# Reading a nanobody interface on a bacterial DUF4920 domain, mutation by mutation

The target is a DUF4920 domain-containing protein from Bacteria.

Target sequence, numbered sequentially from the first residue shown: MIKKSKWSNGLFNKVMVVLLILLTSTSCSSEGEKFGAPIDAKKGSAVTLNQIFINPAGYEGKNVIVESQAGQVCQTSGCWVMLTDGMNQLFVQFYSFTVRPPKGSTLRVQGVLKLQNKVPFLAGEGLEILR

Starting nanobody, numbered the same way: EVQLVESGGGLVQPGGSLRLSCAASGGPFSYGAMGWFRQAPGKEREFVAAIEGLGGTTAYADSVKGRFTISADNSKNTAYLQMNSLKPEDTAVYYCAKKFFDSPPDWGQGTLVTVSS

Here is the predicted structure of the unmutated complex.
């Protein structure tokens, strides 16, 4: 159980045999490709990475839409991506889909902003590769 | 795809000390958490210690509290486990793990620690 420790052996063993060697999008990331839930501007507010990092606590729990560039990308399962604007980096975690966008591609990502030990990350709900 | 390489295991007498290192590459080191697990022959892998990257919050298994200390050096992308007052019961293969928030963990190959007269 995790309650005494976030890193219990049972959690590590049970979490997943991550069998996602193959992604649902199977091979390519292309311009206009969409993953997860469609971006919905009625659900979340468009914000920049700079706005988030000036006051991360102000965005905790809020649904946001961020347009920024792909930095480092998870190459094994495609479960996360770093967004970057050259000054700030935001970790984006995916739950219901995987994606491996090309480094440097422009992404639009929607999700809920979370803090862990005051570090912001985005619980990604949907992603679109713009260019 | 974080690659983890453990080192520092070896043979040590009871009461002795060892320091394990885990060098990480292929991902943002300061995000998420690093941990150590161990597995003795015939037993399930068990949690030993963990440290959160930017906050530095630590957690320990009861069996190692007061004897083991986990730390990290973000400039070297390396986590450490200082093991003091070692007992024969600490004999195991020690594994480093890296976990990004809700992602499944990445694991190292392990380093053997033997505590014996």
């Amino acid at each position: 159980m995790i309650k005494k420790s976030k890193w219990s052996n049972g959690l590590f063993n049970k979490v997943m045999v991550v069998l996602l060697i193959l992604l649902t999008s199977t091979s390519c990331s292309s311009e206009g490709e969409k993953f997860g839930a469609p971006i919905d501007a009625k659900k979340g507010s468009a914000v920049t990475l700079n706005q988030i990092f000036i006051n991360p606590a102000g965005y905790e729990g809020k649904n946001v839409i961020v347009e920024s560039q792909a930095g480092q990308v998870c190459q094994t399962s495609g479960c996360w991506v770093m967004l970057t604007d050259g000054m700030n980096q935001l970790f984006v975690q995916f739950y219901s889909f995987t994606v491996r966008p090309p480094k440097g591609s422009t992404l639009r990502v929607q999700g809920v902003l979370k803090l862990q030990n005051k570090v912001p990350f985005l619980a990604g709900e949907g992603l679109e590769i713009l260019r | 795809e974080v690659q983890l390489v453990e080192s520092g295991g070896g043979l040590v007498q009871p009461g002795g000390s060892l320091r394990l290192s885990c060098a990480a590459s292929g991902g943002p080191f300061s995000y998420g958490a690093m941990g150590w697990f161990r597995q003795a022959p015939g037993k399930e892998r068990e949690f030993v210690a963990a440290i959160e990257g930017l906050g530095g919050t630590t957690a320990y298994a009861d069996s190692v509290k007061g004897r083991f200390t986990i730390s990290a050096d973000n400039s070297k992308n390396t986590a450490y486990l200082q093991m003091n007052s070692l007992k024969p019961e600490d004999t195991a293969v020690y594994y480093c793990a890296k976990k990004f928030f809700d992602s499944p963990p990445d694991w190292g190959q392990g380093t053997l620690v033997t505590v014996s007269s």

Nothing here was measured: the complexes are computed structures, and each verdict on binding is a prediction drawn from them.

## CDR1 and the tip of CDR3

The first mutant, Gly26Pro/Phe100Leu, changes the binder in CDR1 and CDR3 at once. Its modelled interface deteriorates, so the starting design remains the parent. In that parent, Gly26 has no steady contact with the target, while Phe100 lies against the target's Trp80 and Phe91, two aromatic residues on strands. For the mutant, the prediction settles on no reliable placement, so there are no new contacts to read. Leucine's lack of an aromatic ring may matter beside Trp80 and Phe91, but proline arrived at the same time and the two effects cannot be separated.

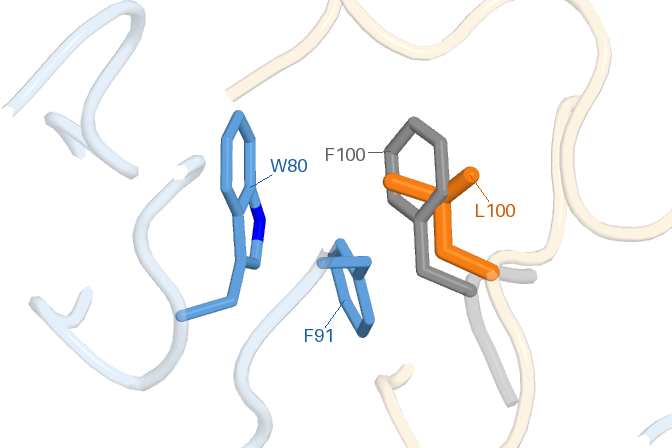
Close-up of Phe100Leu, with the old side chain in gray, the new one in orange and the target's Trp80 and Phe91 in blue. In every panel, a dashed line is a polar contact in that particular model; the description keeps to bonds found in a majority of the models.

Next comes Asp102His, also in CDR3. The modelled interface holds level, and the parent stays as it was. Asp102 packs against the target's Gln93 and Tyr95 and hydrogen-bonds to Tyr95. His102 keeps the packing but loses that hydrogen bond, while its backbone gains one to Gln93. The pose shifts as well: the binder's Tyr31 gives up Met82 but reaches Phe121 and the backbone of Pro120, and the backbone of Gly32 bonds to Gln116. Gains and losses plausibly cancel out.

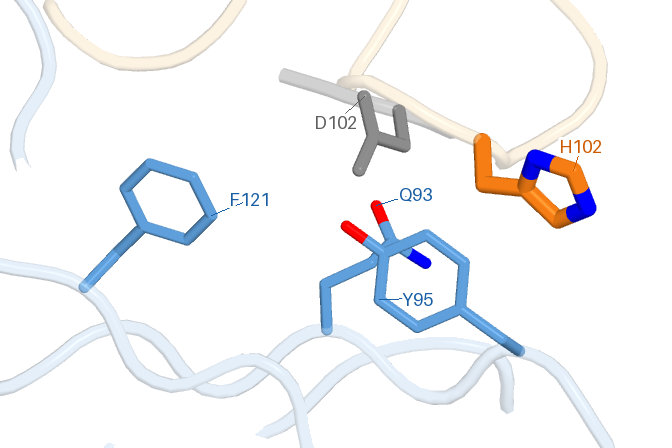
Close-up of Asp102His beside the target's Gln93, Tyr95 and Phe121.

The same position then receives Asp102Glu. This time the modelled interface improves, and Glu102 is carried forward in the new parent. The hydrogen bond to the target's Tyr95 survives, and the backbone of residue 102 now bonds to Gln93. The side chain also forms a salt bridge with Lys114 and packs against Tyr95, Lys114 and Phe121. A likely reason is that glutamate keeps aspartate's negative charge on a longer side chain, which suits a positively charged lysine that Asp102 was not contacting.

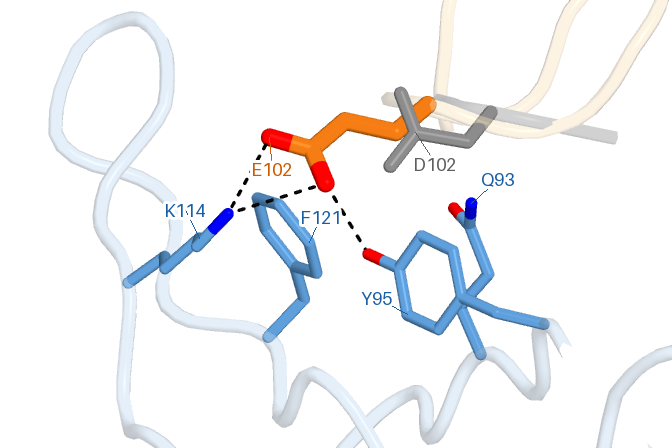
Close-up of Asp102Glu with the target's Gln93, Tyr95, Lys114 and Phe121.

## CDR1 over the Trp80 and Met82 strand

Pro28Val moves attention back to CDR1. The modelled interface is essentially unchanged, and the parent keeps its proline. Pro28 rests on the target's Trp80, Met82 and Phe91; Val28 touches Met82 and Gln89 instead. Around it, the backbone of Gly27 gains a hydrogen bond to Gln72. In exchange, the backbone hydrogen bonds from Glu1 to Thr76 and from Glu102 to Gln93 disappear, as does Tyr31's packing on Phe91. Both side chains are nonpolar, which may be why the swap is tolerated, although the contact list alone would suggest a small loss.

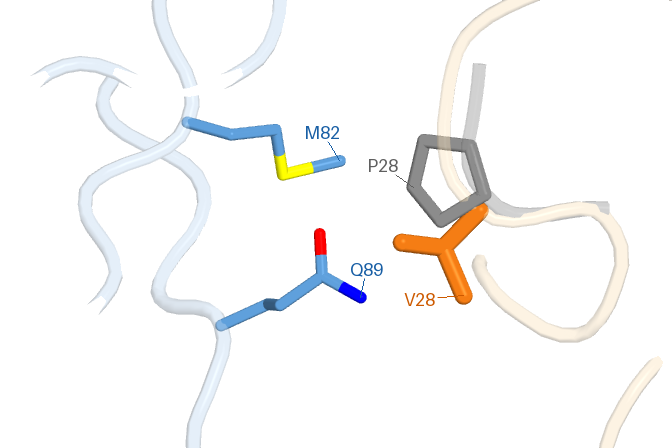
Close-up of Pro28Val, the old binder laid onto the new pose, with the target's Met82 and Gln89.

The following mutant, Pro28Arg/Leu54Phe, pairs that CDR1 position with one in CDR2. Again the modelled interface neither gains nor loses noticeably, and neither mutation is kept. Arg28 only grazes the target's Met82 and Gln89, a thinner contact than proline's. Phe54 packs on Val119, just as Leu54 does, consistent with one nonpolar side chain replacing another. The pose shifts, with Gly27's backbone bonding to Gln72 while the backbone bonds of Glu1 and Glu102 are lost. Because the two mutations came together, either could be masking an effect of the other.

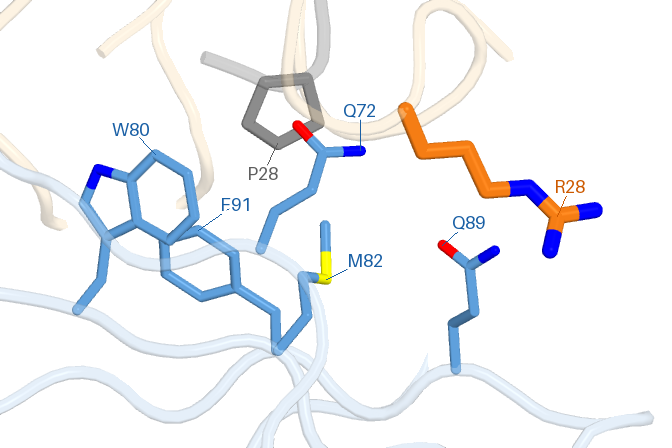
Close-up of Pro28Arg near the target's Gln72, Trp80, Met82, Gln89 and Phe91.

## The neighbouring phenylalanines of CDR3

Phe101Asp places a charged residue in the middle of CDR3. The modelled interface deteriorates sharply, and Phe101 stays in the parent. That phenylalanine packs on the target's Phe91, Gln116, Val119 and Phe121, a mostly nonpolar group of strand residues. With Asp101, the model no longer offers a dependable pose. The probable cause is a small, negatively charged side chain facing surroundings that favor a nonpolar one.

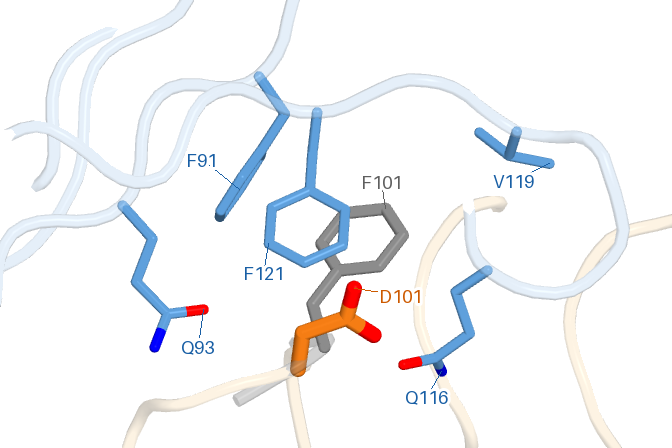
Close-up of Phe101Asp, the variant laid onto the earlier design's pose, with the target's Phe91, Gln93, Gln116, Val119 and Phe121.

One residue earlier in the loop, Phe100Trp exchanges one aromatic side chain for a larger one. The modelled interface deteriorates, and the parent is retained. Phe100 still sits against the target's Trp80 and Phe91 in the parent, whereas no trustworthy position emerges for Trp100. Since aromaticity is preserved here, the extra bulk is the likelier problem.

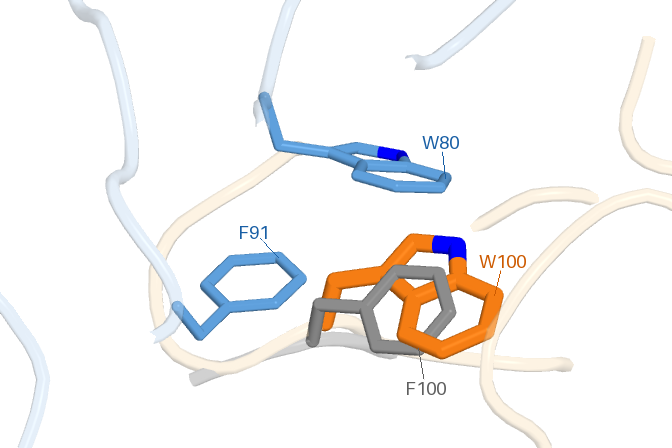
Close-up of Phe100Trp, the variant laid onto the earlier design's pose, with the target's Trp80 and Phe91.

Back at position 101, Phe101Met substitutes a flexible, nonpolar side chain. The modelled interface deteriorates, and the parent does not change. The contacts at stake are the same four, with the target's Phe91, Gln116, Val119 and Phe121, and the predicted placement is again too uncertain to show what Met101 would touch. Methionine is greasy but has no ring, so the result hints that being nonpolar is not enough at this position.

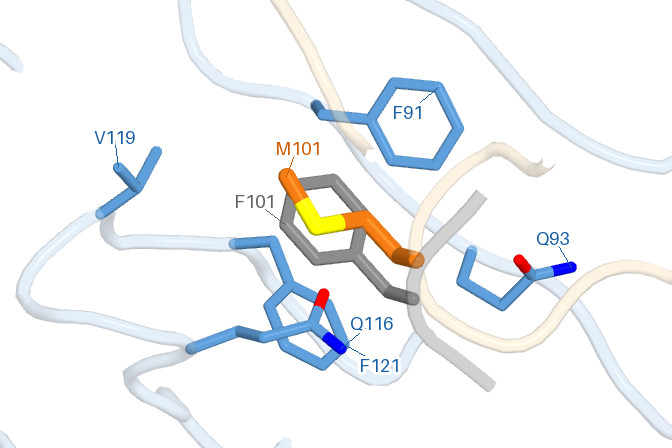
Close-up of Phe101Met with the target's Phe91, Gln93, Gln116, Val119 and Phe121.

Phe101Trp tests the opposite kind of change, keeping a ring and adding size. The modelled interface becomes much worse, so Phe101 remains. Once more, the model fails to commit to a pose, leaving no replacement contacts to compare with phenylalanine's. As tryptophan is both aromatic and nonpolar, its greater size is the most economical explanation.

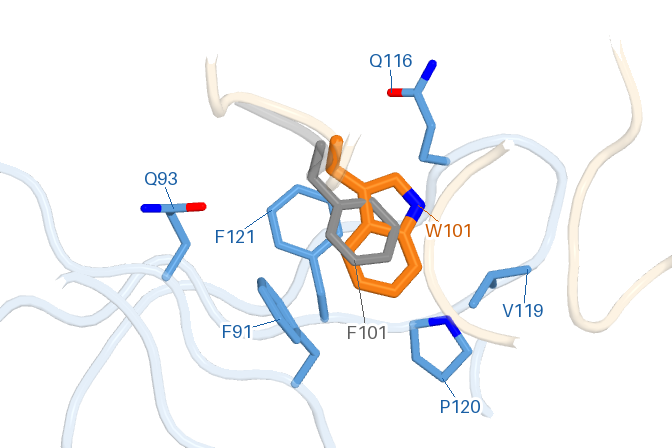
Close-up of Phe101Trp with the target's Phe91, Gln93, Gln116, Val119, Pro120 and Phe121.

## CDR2 beside CDR3

In CDR2, Leu54Ile rearranges a side chain without altering its nonpolar character. The modelled interface stays about where it was, and the parent keeps leucine. Both residues pack on the target's Val119, although the overall pose shifts. Leucine and isoleucine are alike in size and polarity, so a neutral result fits the chemistry.

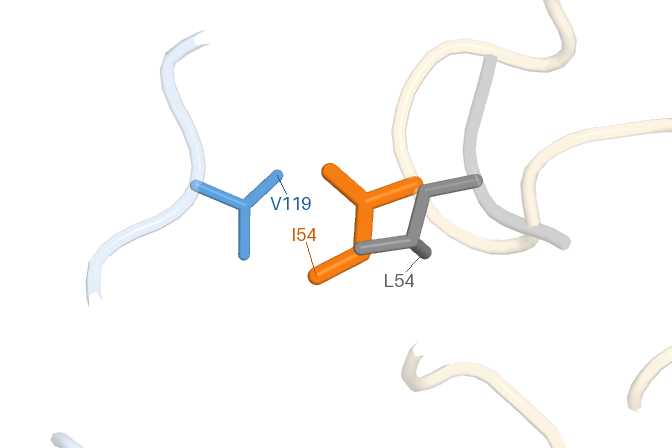
Close-up of Leu54Ile against the target's Val119.

Phe101Leu returns to CDR3 with a smaller, ringless side chain. The modelled interface deteriorates heavily, and the parent stands. Phenylalanine's packing on the target's Phe91, Gln116, Val119 and Phe121 has no readable counterpart, because Leu101 comes without a reliable pose. Losing the ring and some of the size probably hurts. Why leucine is predicted to fare worse than the similarly ringless methionine is not something the contacts explain.

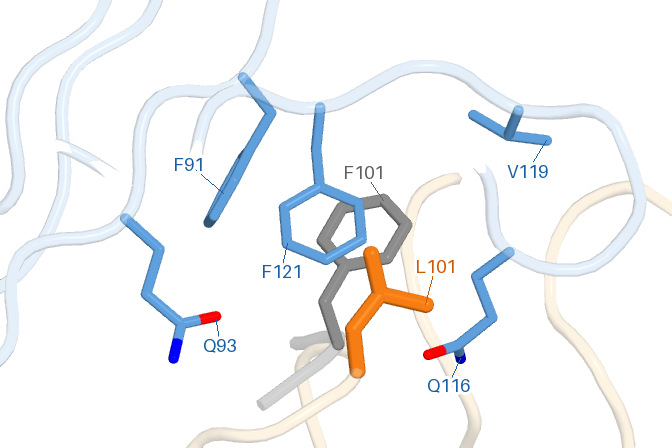
Close-up of Phe101Leu, the variant laid onto the earlier design's pose, with the target's Phe91, Gln93, Gln116, Val119 and Phe121.

Two residues along, Ser103Leu trades a small polar side chain for a larger nonpolar one. The modelled interface improves, and Leu103 joins Glu102 in the new parent. Ser103 hydrogen-bonds to the target's Gln93 through both its backbone and its side chain. Leu103 gives up both bonds and, in a shifted pose, packs on Cys79, Trp80, Phe91 and Gln93. The broader nonpolar contact appears to outweigh the lost hydrogen bonds.

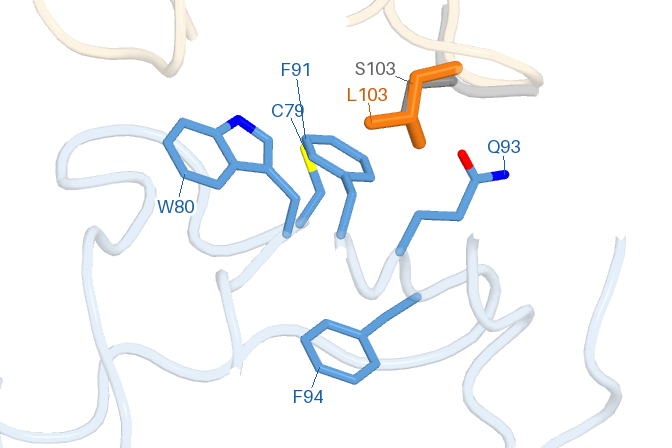
Close-up of Ser103Leu with the target's Cys79, Trp80, Phe91, Gln93 and Phe94.

Glu52Leu applies a similar polar-to-nonpolar change in CDR2. Here the modelled interface is nearly level with the parent's, and Glu52 is retained. Glu52 both packs on and hydrogen-bonds to the target's Asn117, a loop residue; Leu52 keeps only the packing. The lost bond seems to cost little in the prediction, but leucine finds no new nonpolar partner here to turn the exchange into a gain.

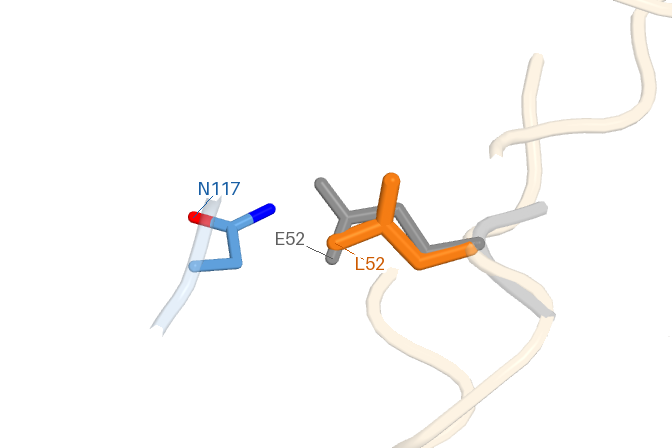
Close-up of Glu52Leu beside the target's Asn117.

## CDR1 and its link to CDR2

Tyr31Phe/Gly55Asp combines a mutation in CDR1 with one in CDR2. The modelled interface improves, and both mutations enter the parent. Tyr31 packs on the target's Met82 and Phe91 and hydrogen-bonds to the backbone of Gln89. Phe31 has no hydroxyl and loses that bond, but it packs on Met82, Gln89 and Phe91. Asp55, like Gly55, makes no steady contact. The pose shifts, and the framework residue Phe37 now packs on the target's Trp7. Phe31's nonpolar ring suits its neighbours, yet the gain cannot be assigned to either mutation alone.

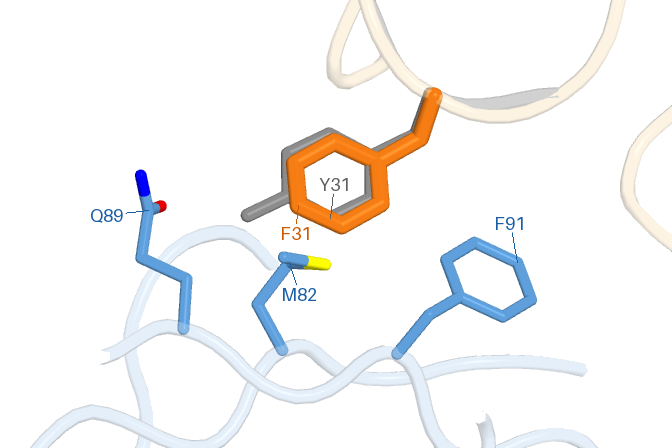
Close-up of Tyr31Phe, the old binder laid onto the new pose, with the target's Met82, Gln89 and Phe91.

Gly26Ala adds a single methyl group near the start of CDR1. The modelled interface deteriorates, and glycine stays. Gly26 makes only glancing contact with the target's Gln72 and Trp80, and Ala26 has no steady contact at all. As the pose shifts, Glu1 loses its side-chain hydrogen bond to the backbone of Ser77, and Phe37 loses its packing on Trp7. Even this small increase in size may disturb the arrangement nearby.

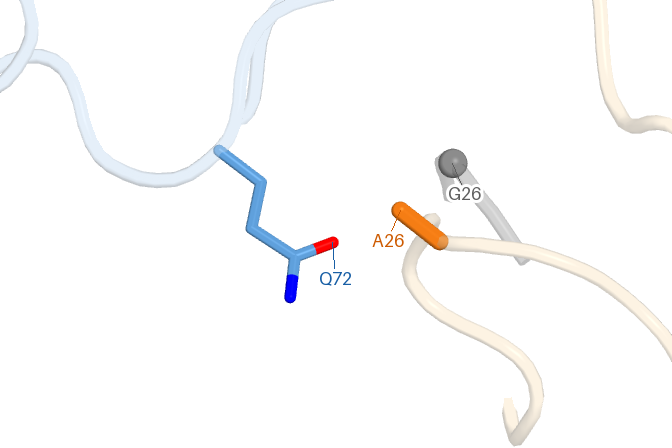
Close-up of Gly26Ala near the target's Gln72.

## What this target wants from a binder

The overall best design carries Tyr31Phe, Gly55Asp, Asp102Glu and Ser103Leu, and its modelled interface is far better than the starting one.

Final nanobody: EVQLVESGGGLVQPGGSLRLSCAASGGPFSFGAMGWFRQAPGKEREFVAAIEGLDGTTAYADSVKGRFTISADNSKNTAYLQMNSLKPEDTAVYYCAKKFFELPPDWGQGTLVTVSS

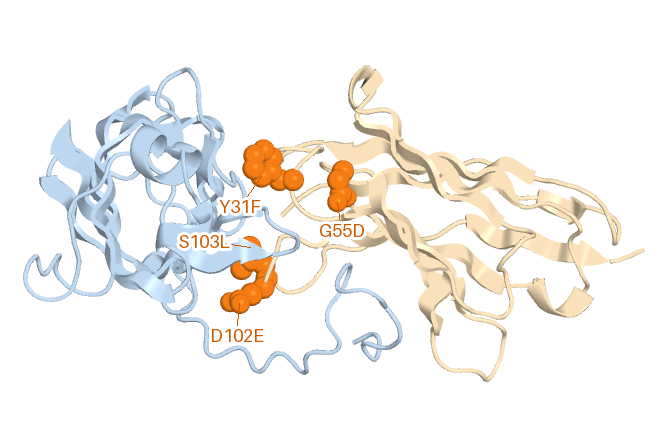
The whole final complex, with the target in pale blue, the binder in pale orange and the side chains that differ from the start as orange spheres.

The predictions favor a CDR3 that presents nonpolar side chains to the target's strands, with one acid among them. Position 101 is the most demanding: phenylalanine is preferred, while aspartate, methionine, leucine and tryptophan all do worse, suggesting a need for an aromatic ring of limited size. Position 100 also favors phenylalanine. Tryptophan is worse there; leucine's case is less certain, because it was tried only alongside Gly26Pro.

At position 102, the predictions favor glutamate, which pairs with the target's Lys114 and bonds to Tyr95. Aspartate and histidine rank below it. At 103, leucine is preferred to serine, packing around Trp80 and Phe91.

CDR1 and CDR2 are more forgiving in places. Position 28 accepts proline or valine, and arginine showed no net cost when paired with Leu54Phe. Position 54 accepts leucine or isoleucine against Val119, with phenylalanine tested only in that pair. Position 52 tolerates either glutamate or leucine beside Asn117. Phenylalanine at 31 is promising against Met82 and Phe91, but its benefit remains entangled with Asp55.

What the predictions advise against is charge or misjudged size at 101, extra bulk at 100, and replacing Gly26: alanine does worse there, and proline appeared only in a failing pair. A lost hydrogen bond can be affordable when good nonpolar packing replaces it, as at 103.